# Nanobody design against a luciferase domain-containing protein

The target was a luciferase domain-containing protein from Bacillales, possibly a single domain of it. The binding site was mostly helical, with small nonpolar side chains set among glutamates.

Target sequence: MTGSGGTALTEELLTWDGVTKHPHRYGGIEFQLNGKEIGHLHGNRLFDLLSPKSERDRWIEEGKARPHHMYPDSNWVSVYLNSEQDVTHAVEIARYKFERMQE

Starting nanobody: EVQLVESGGGVVQPGGSLRLSCAASGSSIKDNLMAWYRQAPGKQRELVALIFSLGRTFSADSVKGRFTISRVNAKDTVYLQMNSLRPEDTALYYCYMLRLGGPPVGDYWGQGTLVTVSS

Predicted starting complex, target first:
Amino acid sequence: MTGSGGTALTEELLTWDGVTKHPHRYGGIEFQLNGKEIGHLHGNRLFDLLSPKSERDRWIEEGKARPHHMYPDSNWVSVYLNSEQDVTHAVEIARYKFERMQE
Amino acid sequence: EVQLVESGGGVVQPGGSLRLSCAASGSSIKDNLMAWYRQAPGKQRELVALIFSLGRTFSADSVKGRFTISRVNAKDTVYLQMNSLRPEDTALYYCYMLRLGGPPVGDYWGQGTLVTVSS
């Protein structure tokens, strides 16, 4: 299963009502709900998502995500998909944003 | 409230088999991620196997080819078939749900079932 983390994430997110995938820069994949970005994949390894500061800080404190490598003080969070557990973190983080976007 | 109840743990000789069950209540498992984790004495809890809502699975390298996770959505039950058991598989095994369908989204854990592999 090594190296299939982004595929697993994509399959799961696409089961969510209204979620679509689109090309993202550098050959990546962007997930959207109603034309608005949920998050995006860089290759099969890195999932980035813009989140309110309180959620960003929570995910980092819980060890589920890291600050963005280029913009560590921003509201971007990064999940490196190195393990199967990392995929569960990415799905959880994405689901929180998906639920908020439907409000 | 979501509850996860594990069963099927016990004492088994090396090379033996066990099947763990996790019965969920308070939420259907259909749309959720389900997993088994384990924690051996003095070690951190580690992911053993994961099953996605559409049935894709991952297994930890240490158990690949020996352990199989499965789900029966109609019974709200997840299983872990454990074959070719080794002493290093001795641990408390926890059922895990990442609840995705409806509020609140979040992690739910069972109390665990003990597996001991020894001669």

Numbering is sequential along each chain and follows no antibody scheme. None of these nanobodies was made or assayed, so all structures and outcomes are computed. Each candidate was built from and compared with the template, the best design up to that point.

1. Against the target, the V105K variant was predicted to perform far worse than the template. V105, in CDR3, had rested against target R95 and Y96, with a backbone hydrogen bond to Y96. The variant could not be placed reliably. A long, positive side chain probably suited the neighborhood of R95 poorly.

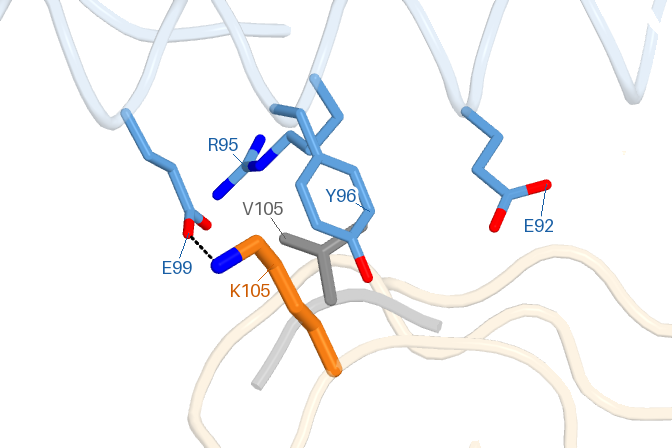
V105K is shown near target E92, R95, Y96 and E99, with the old side chain gray, the new one orange and target residues blue. In every panel, a dashed line is a polar contact in that particular model; the text goes by what most predictions agree on, which may be fewer bonds.

2. D107S was evaluated for its effect on binding, and the prediction was favorable. The CDR3 aspartate had formed a salt bridge with target K64 but also lay close to the negative charge of target E92. Serine only grazed E92, suggesting that relief from repulsion outweighed the lost bridge. This candidate became the template.

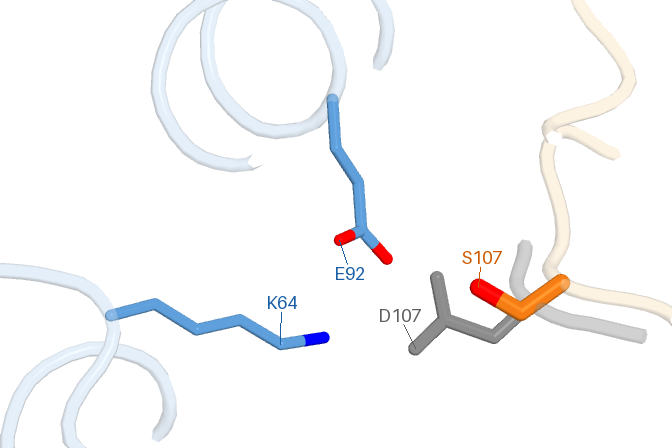
D107S is shown with target K64 and E92.

3. For the L33E variant, the predicted verdict was a severely impaired binder. L33, in CDR1, had leaned on target T88, and with glutamate no dependable binding mode emerged. The substitution likely pushed a negative charge into a partly buried spot on an already acidic surface.

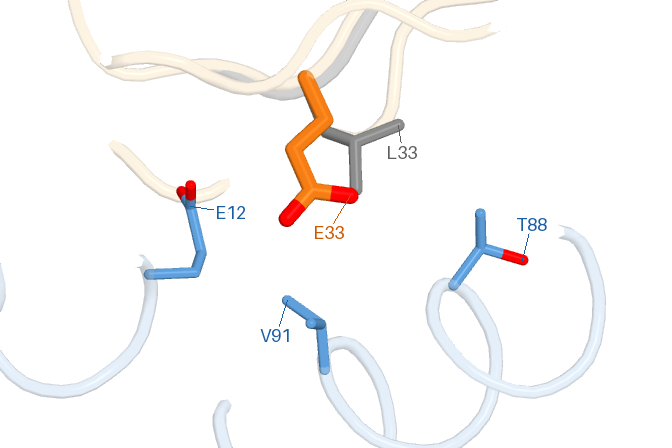
L33E is laid onto the template's pose beside target E12, T88 and V91.

4. The F52N variant was predicted to perform much worse than the template. The CDR2 phenylalanine had covered target A8, E12 and V87, whereas the variant's position on the target was uncertain. A small, polar amide presumably could not replace that nonpolar cover.

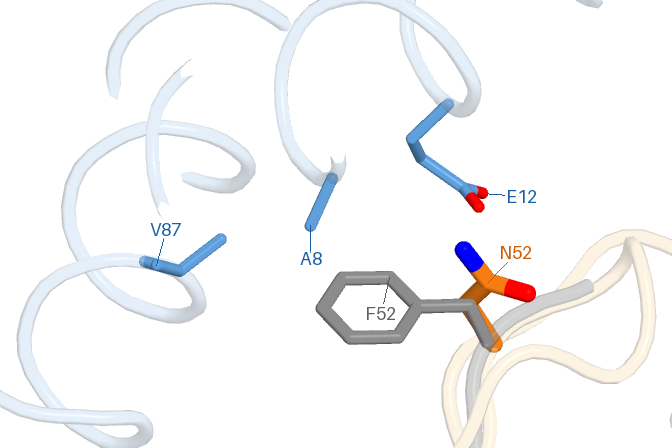
F52N is laid onto the template's pose beside target A8, E12 and V87.

5. The computed effect of F58L on binding was favorable. F58, in CDR2, had touched target M1, A8 and E84, and leucine kept only E84. Binder L50 also lost contact with E84, while binder D61 moved near that like-charged residue. These changes did not explain the gain. F58L joined D107S in the template.

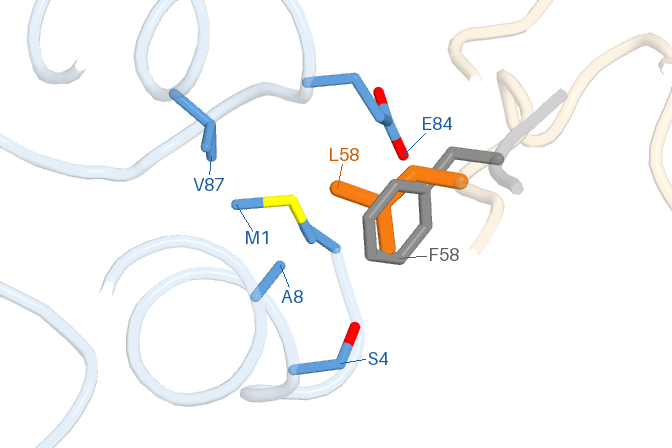
F58L is shown with target M1, S4, A8, E84 and V87.

6. For K30R, the modelled verdict was a roughly equivalent binder. Neither lysine nor arginine at this CDR1 position made lasting contact with the target, so a swap that preserved charge probably had little to alter. It was not carried forward.

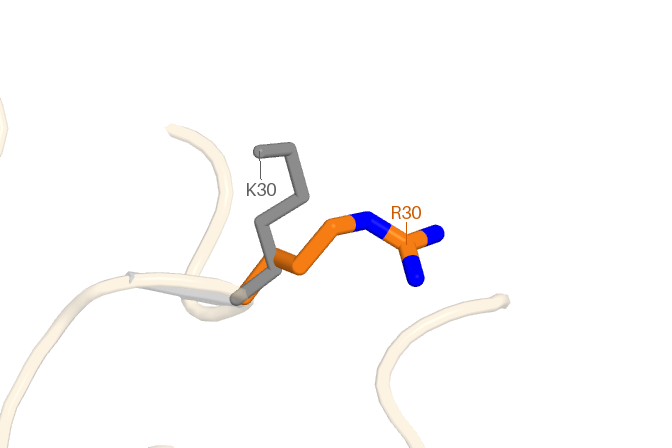
K30R is shown with no target residue near enough to draw.

7. The variant combining L33Y and R56N was predicted to perform far worse than the template. L33 had nestled against target T88 and V91, while R56, in CDR2, had lain along target A8 and E11 and formed a salt bridge with E11. No trustworthy complex was obtained. Crowding by tyrosine, loss of the positive charge, or both could have been responsible.

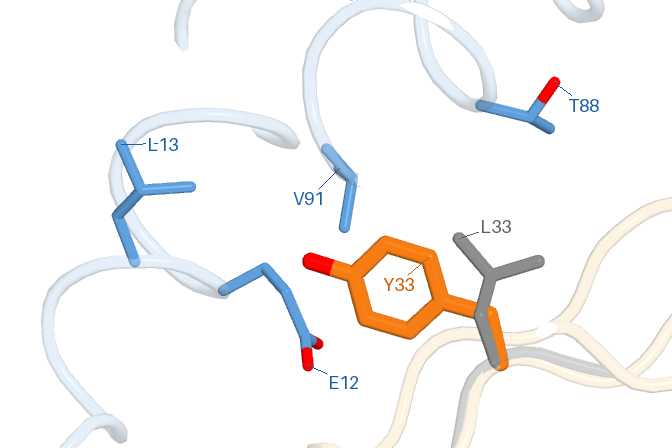
L33Y is laid onto the template's pose beside target E12, L13, T88 and V91.

8. L58N and L98H were evaluated together, and the prediction was strongly unfavorable. L58 had contacted target E84, and L98, in CDR3, had contacted target V91 and E92. The variant had no reliable placement. Both substitutions put polar groups where leucines had met the same helix, which may have weakened the packing, but their effects could not be separated.

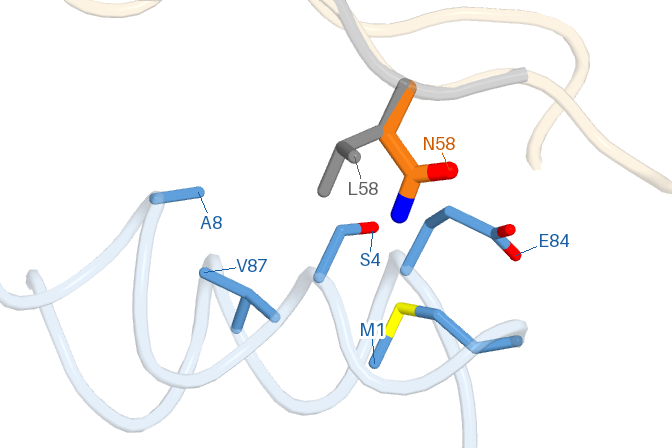
L58N is laid onto the template's pose near target A8, E84 and V87.

9. For S53F with L58K, the predicted verdict was a severely impaired binder. S53, in CDR2, had held target E12 through backbone and side-chain hydrogen bonds, and L58 had rested on target E84. Phenylalanine removed the hydroxyl and added bulk, while lysine introduced a charge. Any attraction between that lysine and E84 was evidently insufficient to give a well-defined complex.

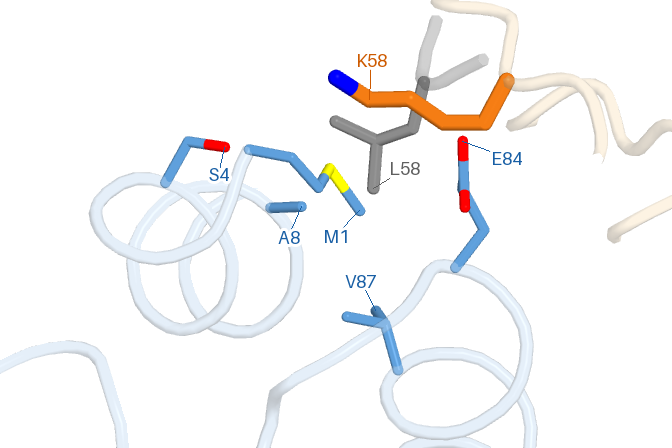
L58K is shown with target M1, S4, A8, E84 and V87.

10. Against the target, the S53Y variant was predicted to perform far worse than the template. Serine had been hydrogen-bonded to target E12, and the tyrosine variant could not be positioned with confidence. Tyrosine also has a hydroxyl, but its ring probably left no room for so close an approach. Aromatic bulk here may therefore also have hurt the preceding candidate.

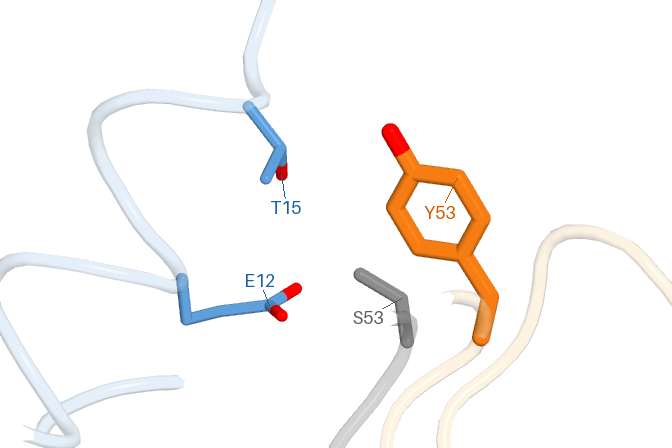
S53Y is shown with target E12 and T15.

11. I29V and F52L were assessed together, and their computed effect on binding was favorable. Position 29, in CDR1, had no persistent target contact before or after. L52 kept target A8 and E12 but gave up V87, which binder L58 now reached. Binder L50 regained target E84 and binder L54 picked up target E11, although V105 lost its backbone hydrogen bond to target Y96. A smaller, still nonpolar residue at 52 may have let CDR2 settle better, but neither substitution was tested alone. Both entered the template.

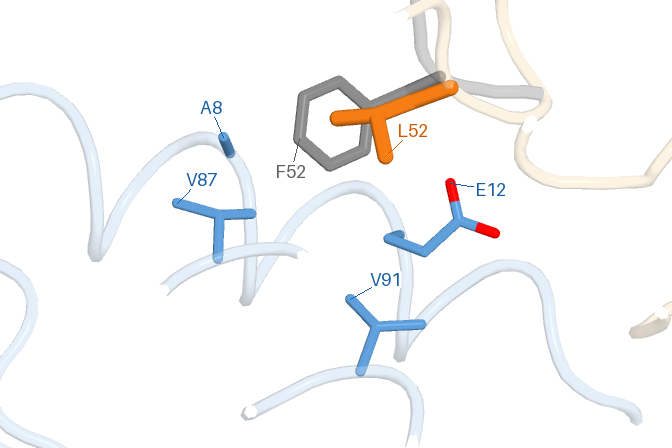
F52L is shown with target A8, E12, V87 and V91.

12. For L54I with P104S, the modelled verdict was an impaired binder. L54, in CDR2, had spanned target E11 and T15, and isoleucine reached only T15. In CDR3, P104 had brushed target E99, whereas serine made no lasting contact. Neighboring V105 lost both its packing and its backbone hydrogen bond with E99. Removing proline may have loosened the loop, though isoleucine could also have contributed.

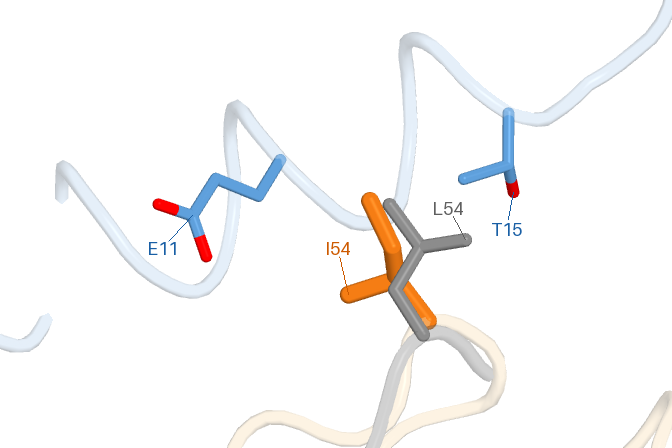
L54I is shown with target E11 and T15.

13. The L33Q variant was predicted to perform much worse than the template. Leucine had sat against target T88 and V91. Glutamine touched target E12 and V91 and hydrogen-bonded to T88. Elsewhere, binder L58 lost target V87, and the binder's own K64 lost a salt bridge with target E84. As with L33E, a polar group seemed a poor replacement for leucine, even with a hydrogen-bond partner available.

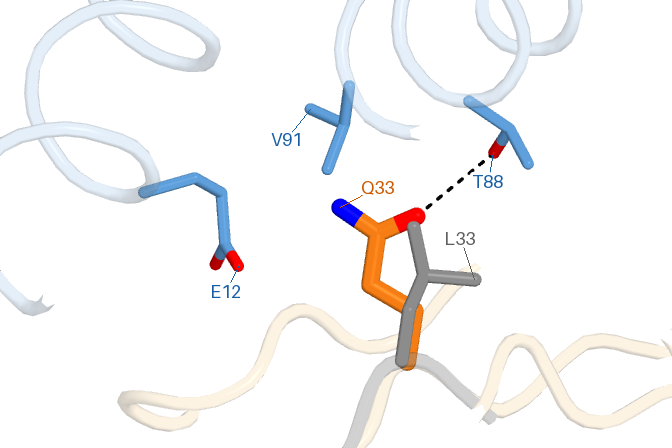
L33Q is shown with target E12, T88 and V91.

14. L100A and S107Y, both in CDR3, were evaluated together, and the prediction was strongly unfavorable. L100 had lain against target V91 and R95, with a backbone hydrogen bond to R95, while S107 had only skimmed target E92. No convincing bound arrangement emerged. Alanine may have left a gap, or tyrosine may have crowded E92.

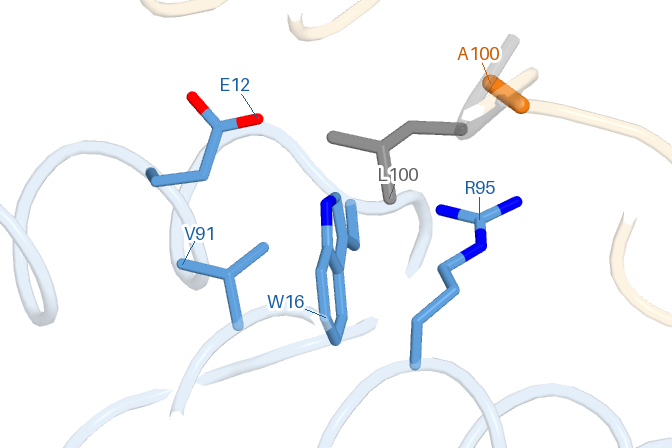
L100A is shown with target E12, W16, V91 and R95.

15. For L54S, the predicted verdict was a roughly equivalent binder. Serine kept the contact with target E11, lost T15 and gained a backbone hydrogen bond to target E12. Binder V105 lost its backbone hydrogen bond to target E99. The gains and losses apparently balanced, and the template kept leucine.

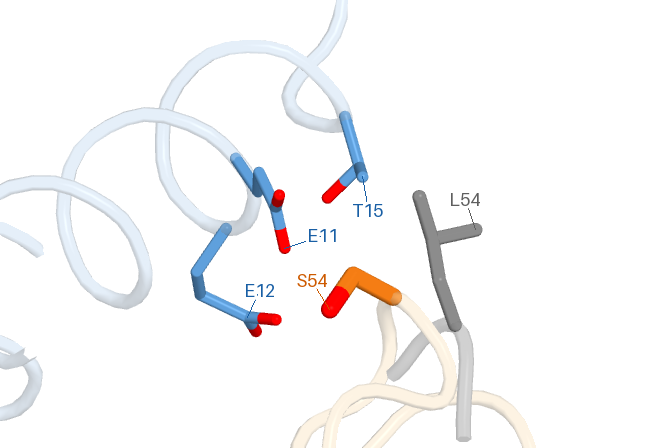
L54S is shown with target E11, E12 and T15.

16. Against the target, the V105H variant was predicted to perform far worse than the template. Valine had fitted against target R95, Y96 and E99, with a backbone hydrogen bond to E99. Histidine touched and hydrogen-bonded to E99 but lost R95 and Y96. Together with V105K, this suggested that the spot suited a compact, nonpolar side chain.

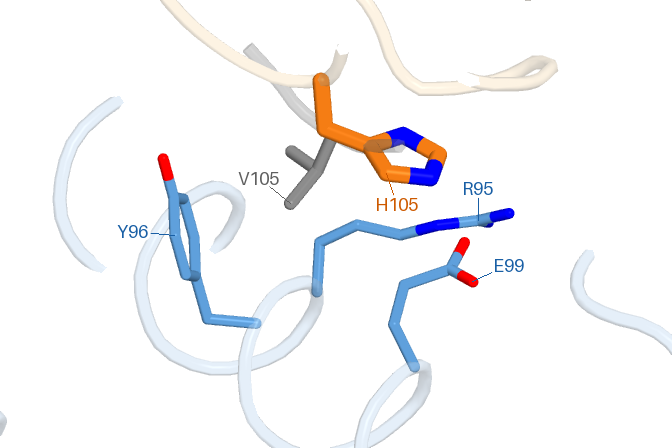
V105H is shown with target R95, Y96 and E99.

17. The computed effect of L33W with L100I on binding was strongly unfavorable. Tryptophan kept target T88 and V91, added A8, E12 and V87, and hydrogen-bonded to E12. I100 retained leucine's contacts with target V91 and R95 and added E12, while binder L98 gained target T88. However, binder L47, L50 and L52 lost target Q85, E84 and E12, respectively. The large ring may have displaced its neighbors, though the role of L100I was not isolated.

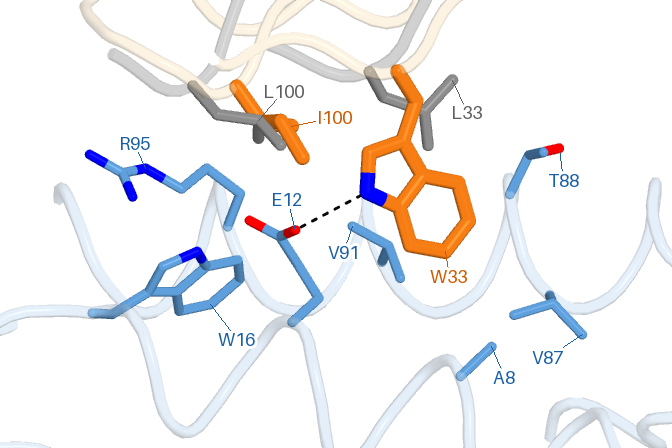
L33W and L100I are shown with target A8, E12, W16, V87, T88, V91 and R95.

The best design overall was candidate 11, which carried I29V, F52L, F58L and D107S. It was predicted to bind far better than the starting nanobody, and its interface was modelled with confidence.

Final nanobody: EVQLVESGGGVVQPGGSLRLSCAASGSSVKDNLMAWYRQAPGKQRELVALILSLGRTLSADSVKGRFTISRVNAKDTVYLQMNSLRPEDTALYYCYMLRLGGPPVGSYWGQGTLVTVSS

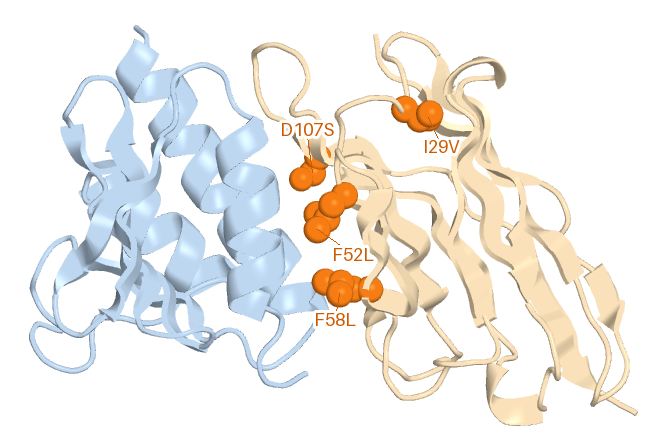
The whole final complex is shown with the target pale blue, the binder pale orange and the side chains that differ from the start as orange spheres.

Despite the target's many glutamates, the predictions favored a binding face built mainly from modest aliphatic side chains. Binder L33, L98 and L100 gathered around target V91, and binder V105 met target R95, Y96 and E99. Binder L47, L50 and L58 lay against target E84, and binder L52 against target A8 and E12. Single substitutions supported leucine at 33, valine at 105, leucine over phenylalanine at 58, and a nonpolar residue at 52. The case for leucine at 98 and 100 rested on paired changes, and positions 47 and 50 were never varied.

The favored design also kept a small hydrogen-bonding serine at 53 for target E12 and an arginine at 56 for target E11, although the arginine's contribution was not isolated. Neutral serine was preferred to aspartate at 107, near target E92. Position 30 tolerated arginine, and position 54 tolerated serine. The predictions argued against polar or charged residues at 33, asparagine at 52, aromatic bulk at 53 and larger polar or charged residues at 105. Less certainly, they disfavored large rings at 33. Extra contacts or hydrogen bonds did not by themselves signal better predicted binding.